# Mutations on a minibinder against an HxlR family transcriptional regulator

Target, a bacterial HxlR family transcriptional regulator (possibly one domain of it): MTSNPPVWNVMLDTCPSRTSLARIANKWTAMIVIALSEGPARFGTVRHAVGGISGKVLASTLRDLERDGILTRTAFDEMPPRVEYELTPLGQTLREPLMALGLWAEQHIEEVLGARDAFDDRRSDETGSTPESEKLPRRGL

Starting binder, a 64-residue minibinder: SIEEKLRAFLEKYVDIDYDDIPEENLSIQLEDDGGAYVEITFDGKDYTFLYDVDYGNFVLLWKN

Folding the sequences together gives this model.
Amino acid sequence: MTSNPPVWNVMLDTCPSRTSLARIANKWTAMIVIALSEGPARFGTVRHAVGGISGKVLASTLRDLERDGILTRTAFDEMPPRVEYELTPLGQTLREPLMALGLWAEQHIEEVLGARDAFDDRRSDETGSTPESEKLPRRGL
Amino acid sequence: SIEEKLRAFLEKYVDIDYDDIPEENLSIQLEDDGGAYVEITFDGKDYTFLYDVDYGNFVLLWKN
Repeated sequence: MTSNPPVWNVMLDTCPSRTSLARIANKWTAMIVIALSEGPARFGTVRHAVGGISGKVLASTLRDLERDGILTRTAFDEMPPRVEYELTPLGQTLREPLMALGLWAEQHIEEVLGARDAFDDRRSDETGSTPESEKLPRRGL
Repeated sequence: SIEEKLRAFLEKYVDIDYDDIPEENLSIQLEDDGGAYVEITFDGKDYTFLYDVDYGNFVLLWKN
């Protein structure tokens, strides 16, 4: 009995937990996990629930989540064959943190948009697109 | 090949002749693991298929 489990730390640049964090930070992941929260669903059901996602992006995101063990895909022998997607027990652990992020976004969007508009307005009013600045002549050769 | 598998699948399950699909209406994206994502527009309908490597055939993801 000589080995200790590693202590993972997302703040270290060598920690593999960063790859899972980056996957989860994908903007579509939260919406997909929420869409699967109530049980297995077909591709079309998920696509409809996640407004604005393209089929290509949904398919690639689902594949990435399957690869990380967040969900499973099950094929059914029908005419034509179909699939359902379902959160794994690991994937179910993501519901609460991702719902919290979604709620934060919903609760603060007016403040965020106001700040964005103010930022954009200052640049529109001030700029004239005048970035001139290199008036550096070479010195005497 | 994915094209051979798609041709057989379309004939059996969707009654579409692969050769009748205009090139601009067919999109095949190959995946690293031997799978494929396919979009087809034919006769005013849009289809989305996936080649599921574990299942060993295409599956219908969506149609309108």

The structures and the changes in binding described below were all predicted by computation; none was observed in an experiment.

The site on the target combined greasy and charged surface. Its loop residues Met79, Pro80 and Pro81 formed a nonpolar ridge, which met the binder's Phe9 and Tyr13 from helix 1 and Val59 and Leu60 from strand 4. The binder's Tyr55, in a loop, lay against the target's Ala75, Asp77 and Pro81 and hydrogen-bonded to Asp77. At another edge, the binder's Leu61 covered the target's Phe43.

Two target arginines supplied positive charge. Arg63 was paired with the binder's Glu31 and Asp33, and Arg73 with the binder's Asp52, while the binder's Leu50 lay against Arg73 as well. The binder's Tyr37 packed over the target's Gly55, Lys56 and Ala59 and hydrogen-bonded to the backbone of Gly55 and Lys56. The starting binder served as the first template.

## D32A with D52N

The candidate carrying D32A and D52N was scored against the template, and its predicted binding was judged far worse. The template stayed as it was. In the template, Asp52 on strand 3 formed a salt bridge with the target's Arg73, while Asp32, in a loop, only grazed the target's Arg63. The model did not place either new side chain reliably, so their contacts cannot be read. Both mutations removed a negative charge facing an arginine, which may have been the cost, but the pair does not show which one mattered.

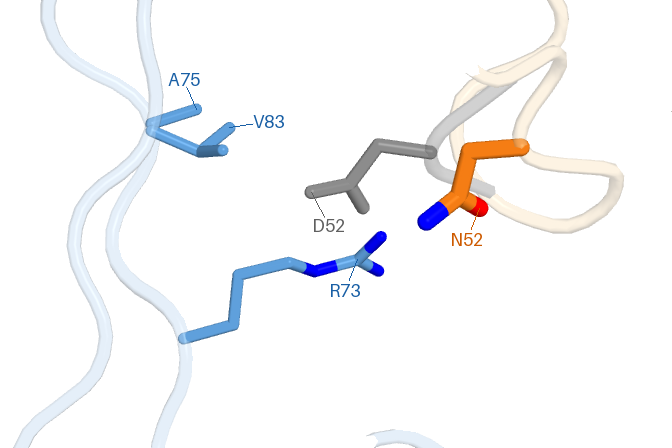
Close-up of D52N, with the old side chain in gray, the new one in orange and the target's Arg73, Ala75 and Val83 in blue. The close-ups each come from a single predicted structure, whose polar contacts are dashed; some don't hold up in repeat predictions, and the text doesn't count them.

## L50I with V59I

The candidate with L50I and V59I was predicted to bind the target more loosely than the template, which was kept. Leu50 lay against the target's Arg73, and Val59 against the target's Pro81, Arg82 and Val83. Both isoleucines kept those same contacts. The binder's Trp62 even gained packing on the target's Phe43, and a nearby like-charge pair, the binder's Asp54 and the target's Glu66, was no longer close. The contacts therefore do not explain the loss, and it cannot be assigned to either position.

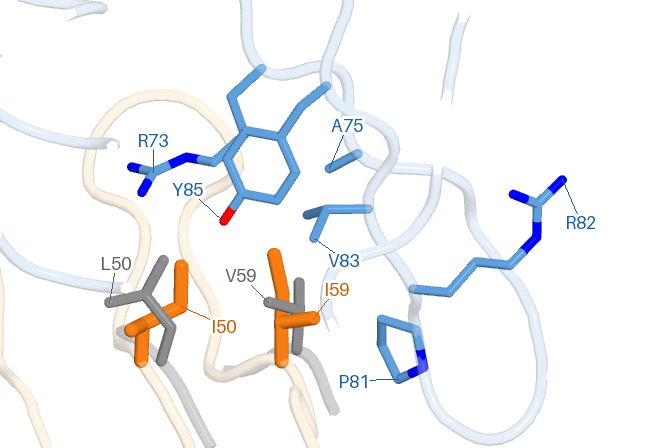
Close-up of L50I and V59I beside the target's Arg73, Ala75, Pro81, Arg82, Val83 and Tyr85.

## D52N

On its own, D52N seemed to diminish predicted affinity severely, and the template was unchanged. Asp52 had been salt-bridged to the target's Arg73; the position of Asn52 was too uncertain to describe. Asparagine is close to aspartate in size but carries no charge, so the likeliest reason is the loss of the ionic partner for Arg73. This single mutation was enough for a large predicted loss, which leaves the part played by D32A in the earlier pair unknown.

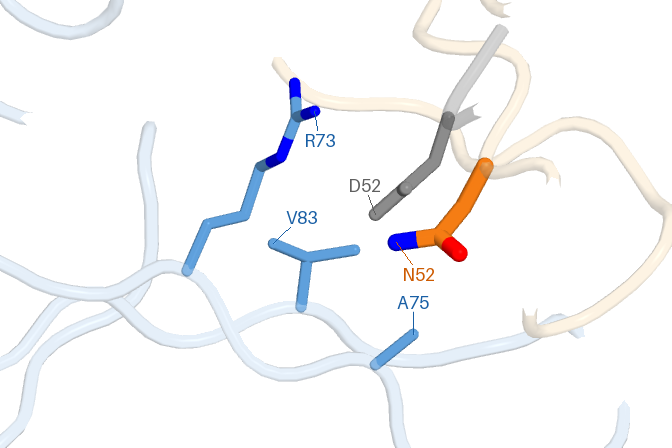
Close-up of D52N with the target's Arg73, Ala75 and Val83.

## D33S with L60F

In terms of binding the target, D33S and L60F together presumably made the binder far inferior to the template, which was retained. Asp33, in a loop, had formed a salt bridge with the target's Arg63. Leu60, on strand 4, had packed on the target's Pro80, and its backbone had hydrogen-bonded to the backbone of the target's Pro81. Neither replacement was placed with any certainty. Serine gives up the charge facing Arg63 and phenylalanine adds bulk beside Pro80; either could have hurt, and the pair does not separate them.

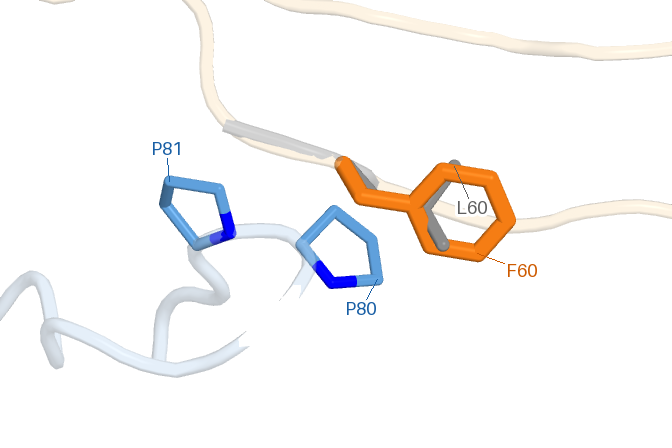
Close-up of L60F with the target's Pro80 and Pro81.

## L50N with W62Y

Predicted binding with L50N and W62Y worsened greatly, and the template stood. Leu50 had packed on the target's Arg73, whereas Asn50 hydrogen-bonded to it. Trp62, on strand 4, had made only slight contact with the target's Phe43, Gly44 and Arg47, whereas Tyr62 packed on Gly44. On paper both positions still had partners. Exchanging leucine's nonpolar surface for a polar amide is one possible reason for the loss, but the new contacts do not settle it, and the two mutations were not separated.

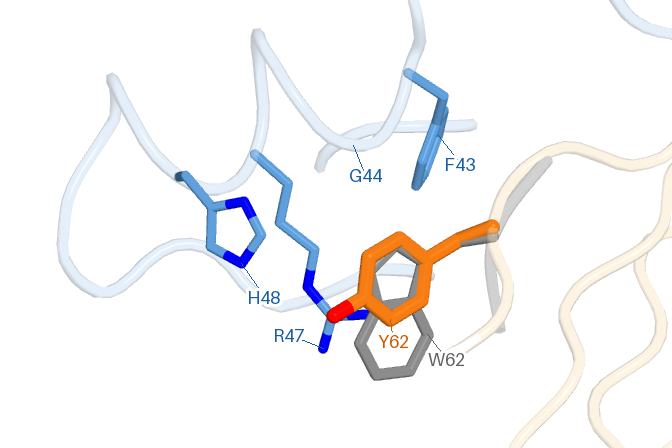
Close-up of W62Y with the target's Phe43, Gly44, Arg47 and His48.

## E31D

Judged against the template, the E31D candidate's predicted hold on the target was neither firmer nor looser. The mutation was not carried forward. Glu31, on strand 1, packed on the target's Arg63 and formed a salt bridge with it, and the shorter Asp31 did both as well. Keeping the negative charge probably made this a mild exchange.

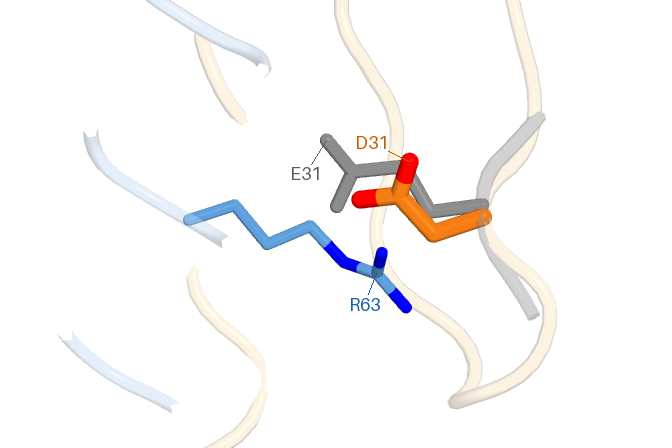
Close-up of E31D with the target's Arg63.

## L61P

The L61P candidate was scored against the template, and its predicted binding was judged far worse; the template did not change. Leu61, on strand 4, had packed on the target's Phe43. No dependable position was predicted for Pro61. Proline has no backbone N–H to donate and restricts the chain, so it may have disturbed the strand as well as removing leucine's nonpolar side chain from Phe43.

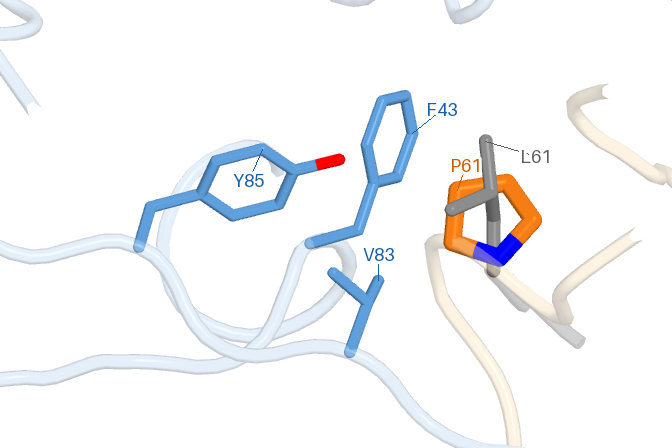
Close-up of L61P with the target's Phe43, Val83 and Tyr85.

## Y13D

Y13D was predicted to bind the target far more loosely, so the template was kept. Tyr13, on helix 1, had spread across the target's Met79, Pro80 and Pro81. The model left the placement of Asp13 unresolved. A small charged side chain cannot replace a broad aromatic ring on such a nonpolar surface, which probably accounts for the loss.

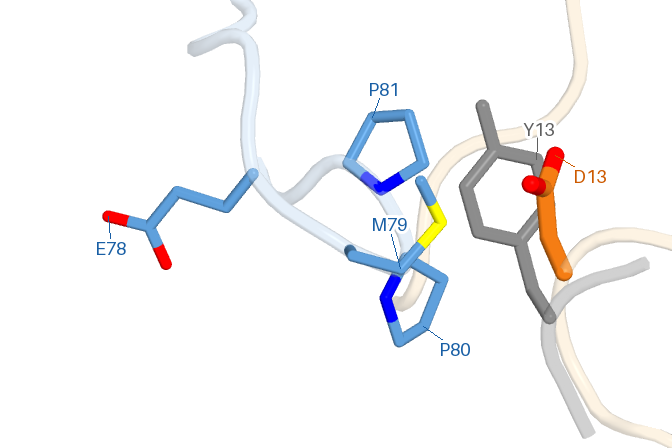
Close-up of Y13D with the target's Glu78, Met79, Pro80 and Pro81.

## E31A with F58L

Together, E31A and F58L seemed to diminish predicted affinity severely, and neither entered the template. Glu31 had packed on and salt-bridged the target's Arg63, while Phe58, on strand 4, had only brushed the target's Pro81. Neither Ala31 nor Leu58 had a trustworthy position. One mutation removed a charge and the other an aromatic ring, and this candidate alone cannot say which was responsible.

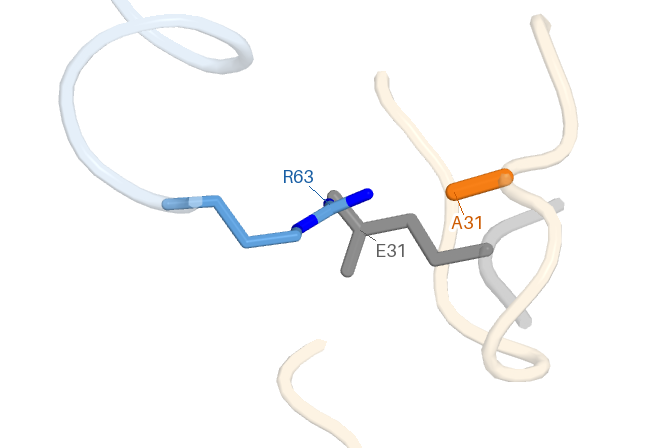
Close-up of E31A with the target's Arg63.

## E31K

In terms of binding the target, E31K presumably made the binder far inferior to the template, which stayed in place. Glu31 had been the salt-bridge partner of the target's Arg63. Lys31 could not be located with confidence, but it puts a positive charge where a negative one had faced an arginine. Repulsion is the probable reason.

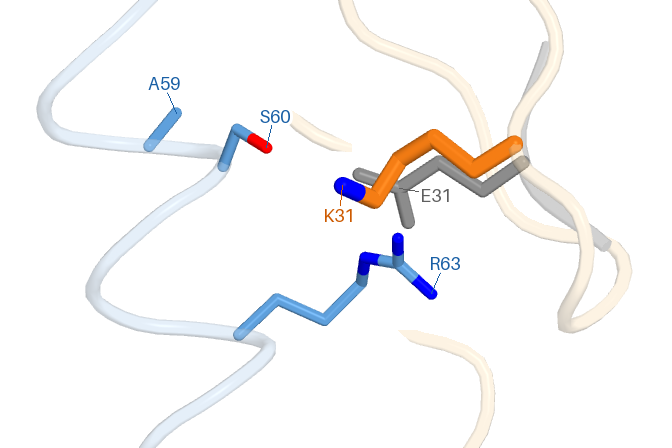
Close-up of E31K with the target's Ala59, Ser60 and Arg63.

## Y55F with W62N

Predicted binding with Y55F and W62N improved, and both mutations were carried into a new template. Tyr55 had packed on the target's Ala75, Asp77 and Pro81 and hydrogen-bonded to Asp77. Phe55 kept the packing and gave up the hydrogen bond. Asn62, like Trp62 before it, made only light contact with the target's Phe43, Gly44 and Arg47. The binder's Asp54 was also no longer close to the target's Glu66. The aromatic packing may matter more than the hydrogen bond, but the pair does not show which mutation helped.

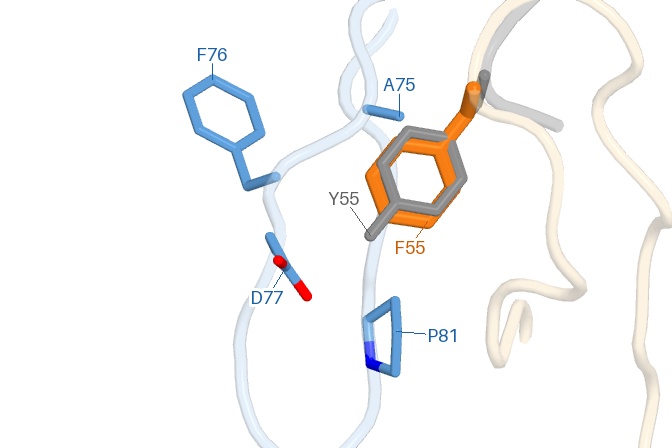
Close-up of Y55F with the target's Ala75, Phe76, Asp77 and Pro81.

## F55Y

Judged against the new template, the F55Y candidate's predicted hold on the target was looser, so Phe55 was kept. Tyr55 packed on the same target residues, Ala75, Asp77 and Pro81, and regained the hydrogen bond to Asp77. The binder's Asp54 again lay near the like-charged Glu66 of the target. With Asn62 present in both designs, this comparison isolated position 55 and favored phenylalanine. A plausible reason is that the hydroxyl costs more to bury than its hydrogen bond returns.

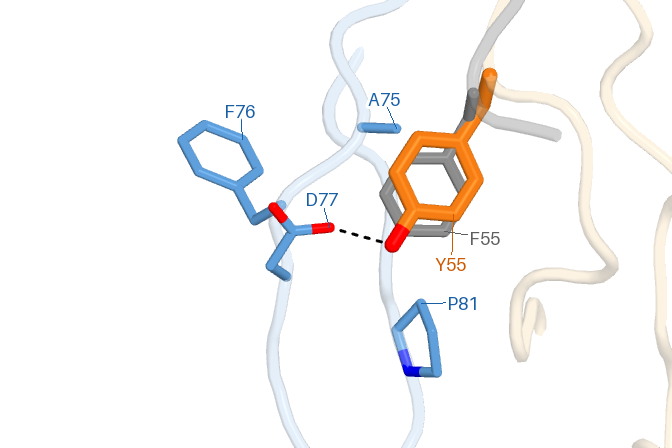
Close-up of F55Y with the target's Ala75, Phe76, Asp77 and Pro81.

## L50Y

The L50Y candidate was scored against the template, and its predicted binding was judged far worse; Leu50 remained. Leu50 had packed on the target's Arg73, but where Tyr50 would sit was left unclear. Tyrosine is larger and carries a polar hydroxyl, so it may simply not fit the space leucine filled.

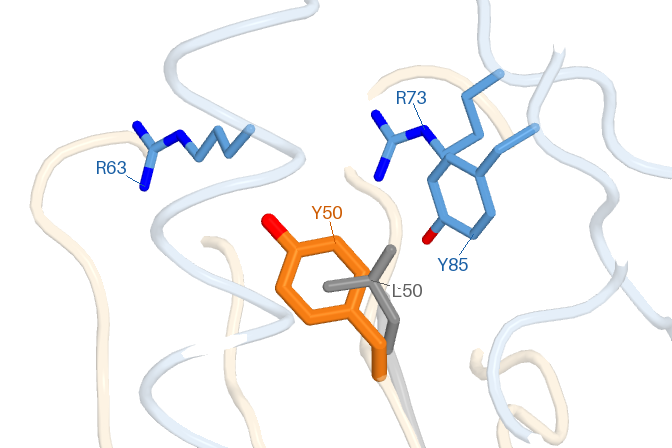
Close-up of L50Y with the target's Arg63, Arg73 and Tyr85.

## N62T

N62T was predicted to bind the target more tightly, and Thr62 joined the template. Asn62 had only skimmed the target's Phe43, Gly44 and Arg47, whereas Thr62 packed on Phe43. Threonine's methyl group probably suits that aromatic neighbor better than asparagine's polar amide.

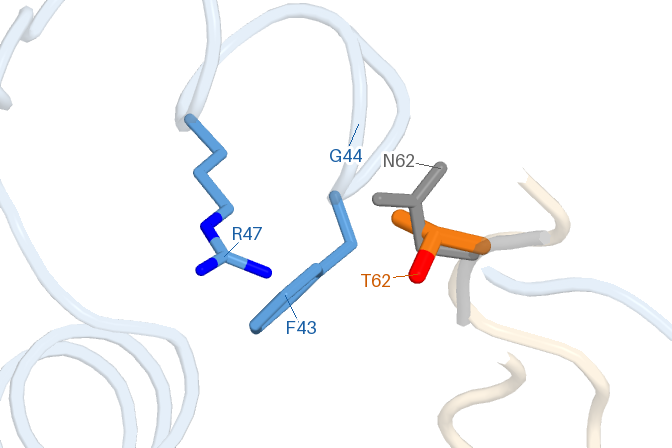
Close-up of N62T with the target's Phe43, Gly44 and Arg47.

## F55N

F55N seemed to diminish predicted affinity severely, and the template kept Phe55. The phenylalanine had packed on the target's Ala75, Asp77 and Pro81; Asn55 retained only a faint contact with Ala75. Nearby, the binder's Val59 lost its packing on the target's Arg82, although the binder's Phe9 gained packing on the target's Pro80. The loss of a broad nonpolar ring is the likely cause.

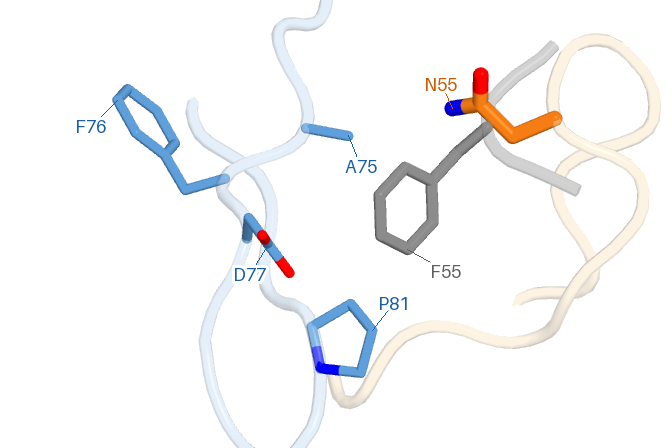
Close-up of F55N with the target's Ala75, Phe76, Asp77 and Pro81.

## E31A

In terms of binding the target, E31A alone presumably made the binder on par with the template, and Glu31 was retained. Glu31 had packed on and salt-bridged the target's Arg63; Ala31 still packed on it without the salt bridge. The binder's Asp33 also faced Arg63, which may be why one acid could be spared. The result casts suspicion on F58L in the earlier pair, though the template had changed in between.

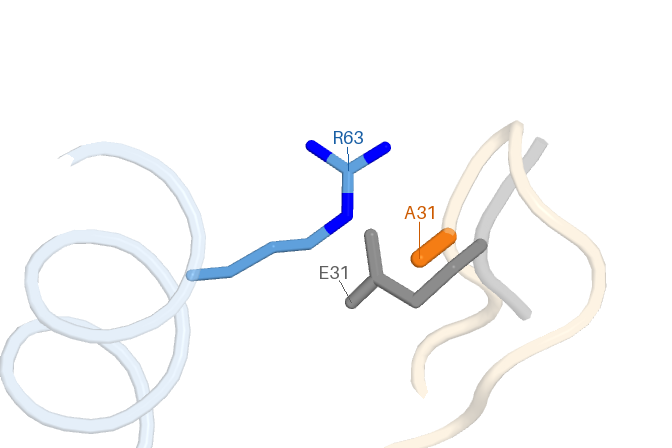
Close-up of E31A with the target's Arg63.

## The final design

The best design was the template carrying Phe55 and Thr62, which differed from the starting binder by Y55F and W62T and was predicted to bind better than it.

Final binder: SIEEKLRAFLEKYVDIDYDDIPEENLSIQLEDDGGAYVEITFDGKDYTFLYDVDFGNFVLLTKN

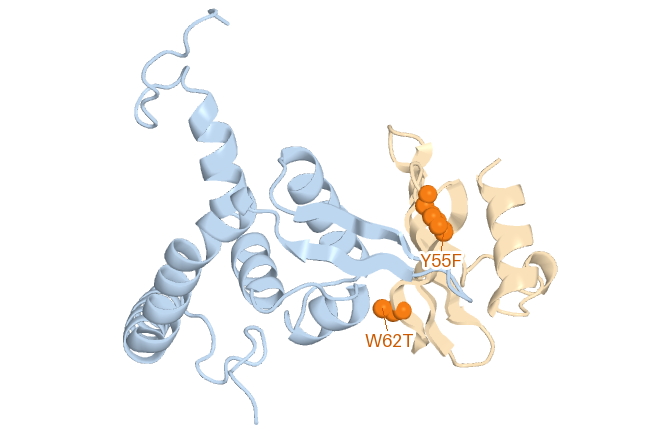
The whole final complex, with the target in pale blue, the binder in pale orange and the side chains that differ from the start as orange spheres.

## What this target wants from a binder

The predictions favor a negative charge opposite the target's Arg73. Asp52 filled that role, and even its neutral look-alike, asparagine, was costly. Around the target's Arg63, the final model placed three binder acids: Glu31, Asp32 and Asp33. Position 31 was forgiving, accepting aspartate in the starting design and alanine in the final one, but not lysine. Asp32 and Asp33 were changed only alongside other mutations, so their individual value is unsettled.

The target's Met79–Pro81 ridge and neighboring Ala75 favor aromatic side chains. Tyr13 should not become aspartate. At position 55, phenylalanine was preferred to tyrosine and strongly preferred to asparagine, so packing there appeared to count for more than a hydrogen bond to the target's Asp77.

Near the target's Phe43, the predictions favor keeping leucine at 61, avoiding proline there, and choosing threonine over asparagine at 62. Leu50, against the target's Arg73, should not become tyrosine; the isoleucine and asparagine results there were confounded by second mutations. The same doubt covers the changes at 58, 59 and 60. Phe9 and Tyr37 made contacts throughout but were never varied, so their importance remains an assumption.

Above all, the predictions warn against placing positive charge by the target's arginines, or small polar or charged groups where an aromatic ring covers its nonpolar ridge. They also show that a preserved contact, or an added hydrogen bond, does not guarantee better predicted binding.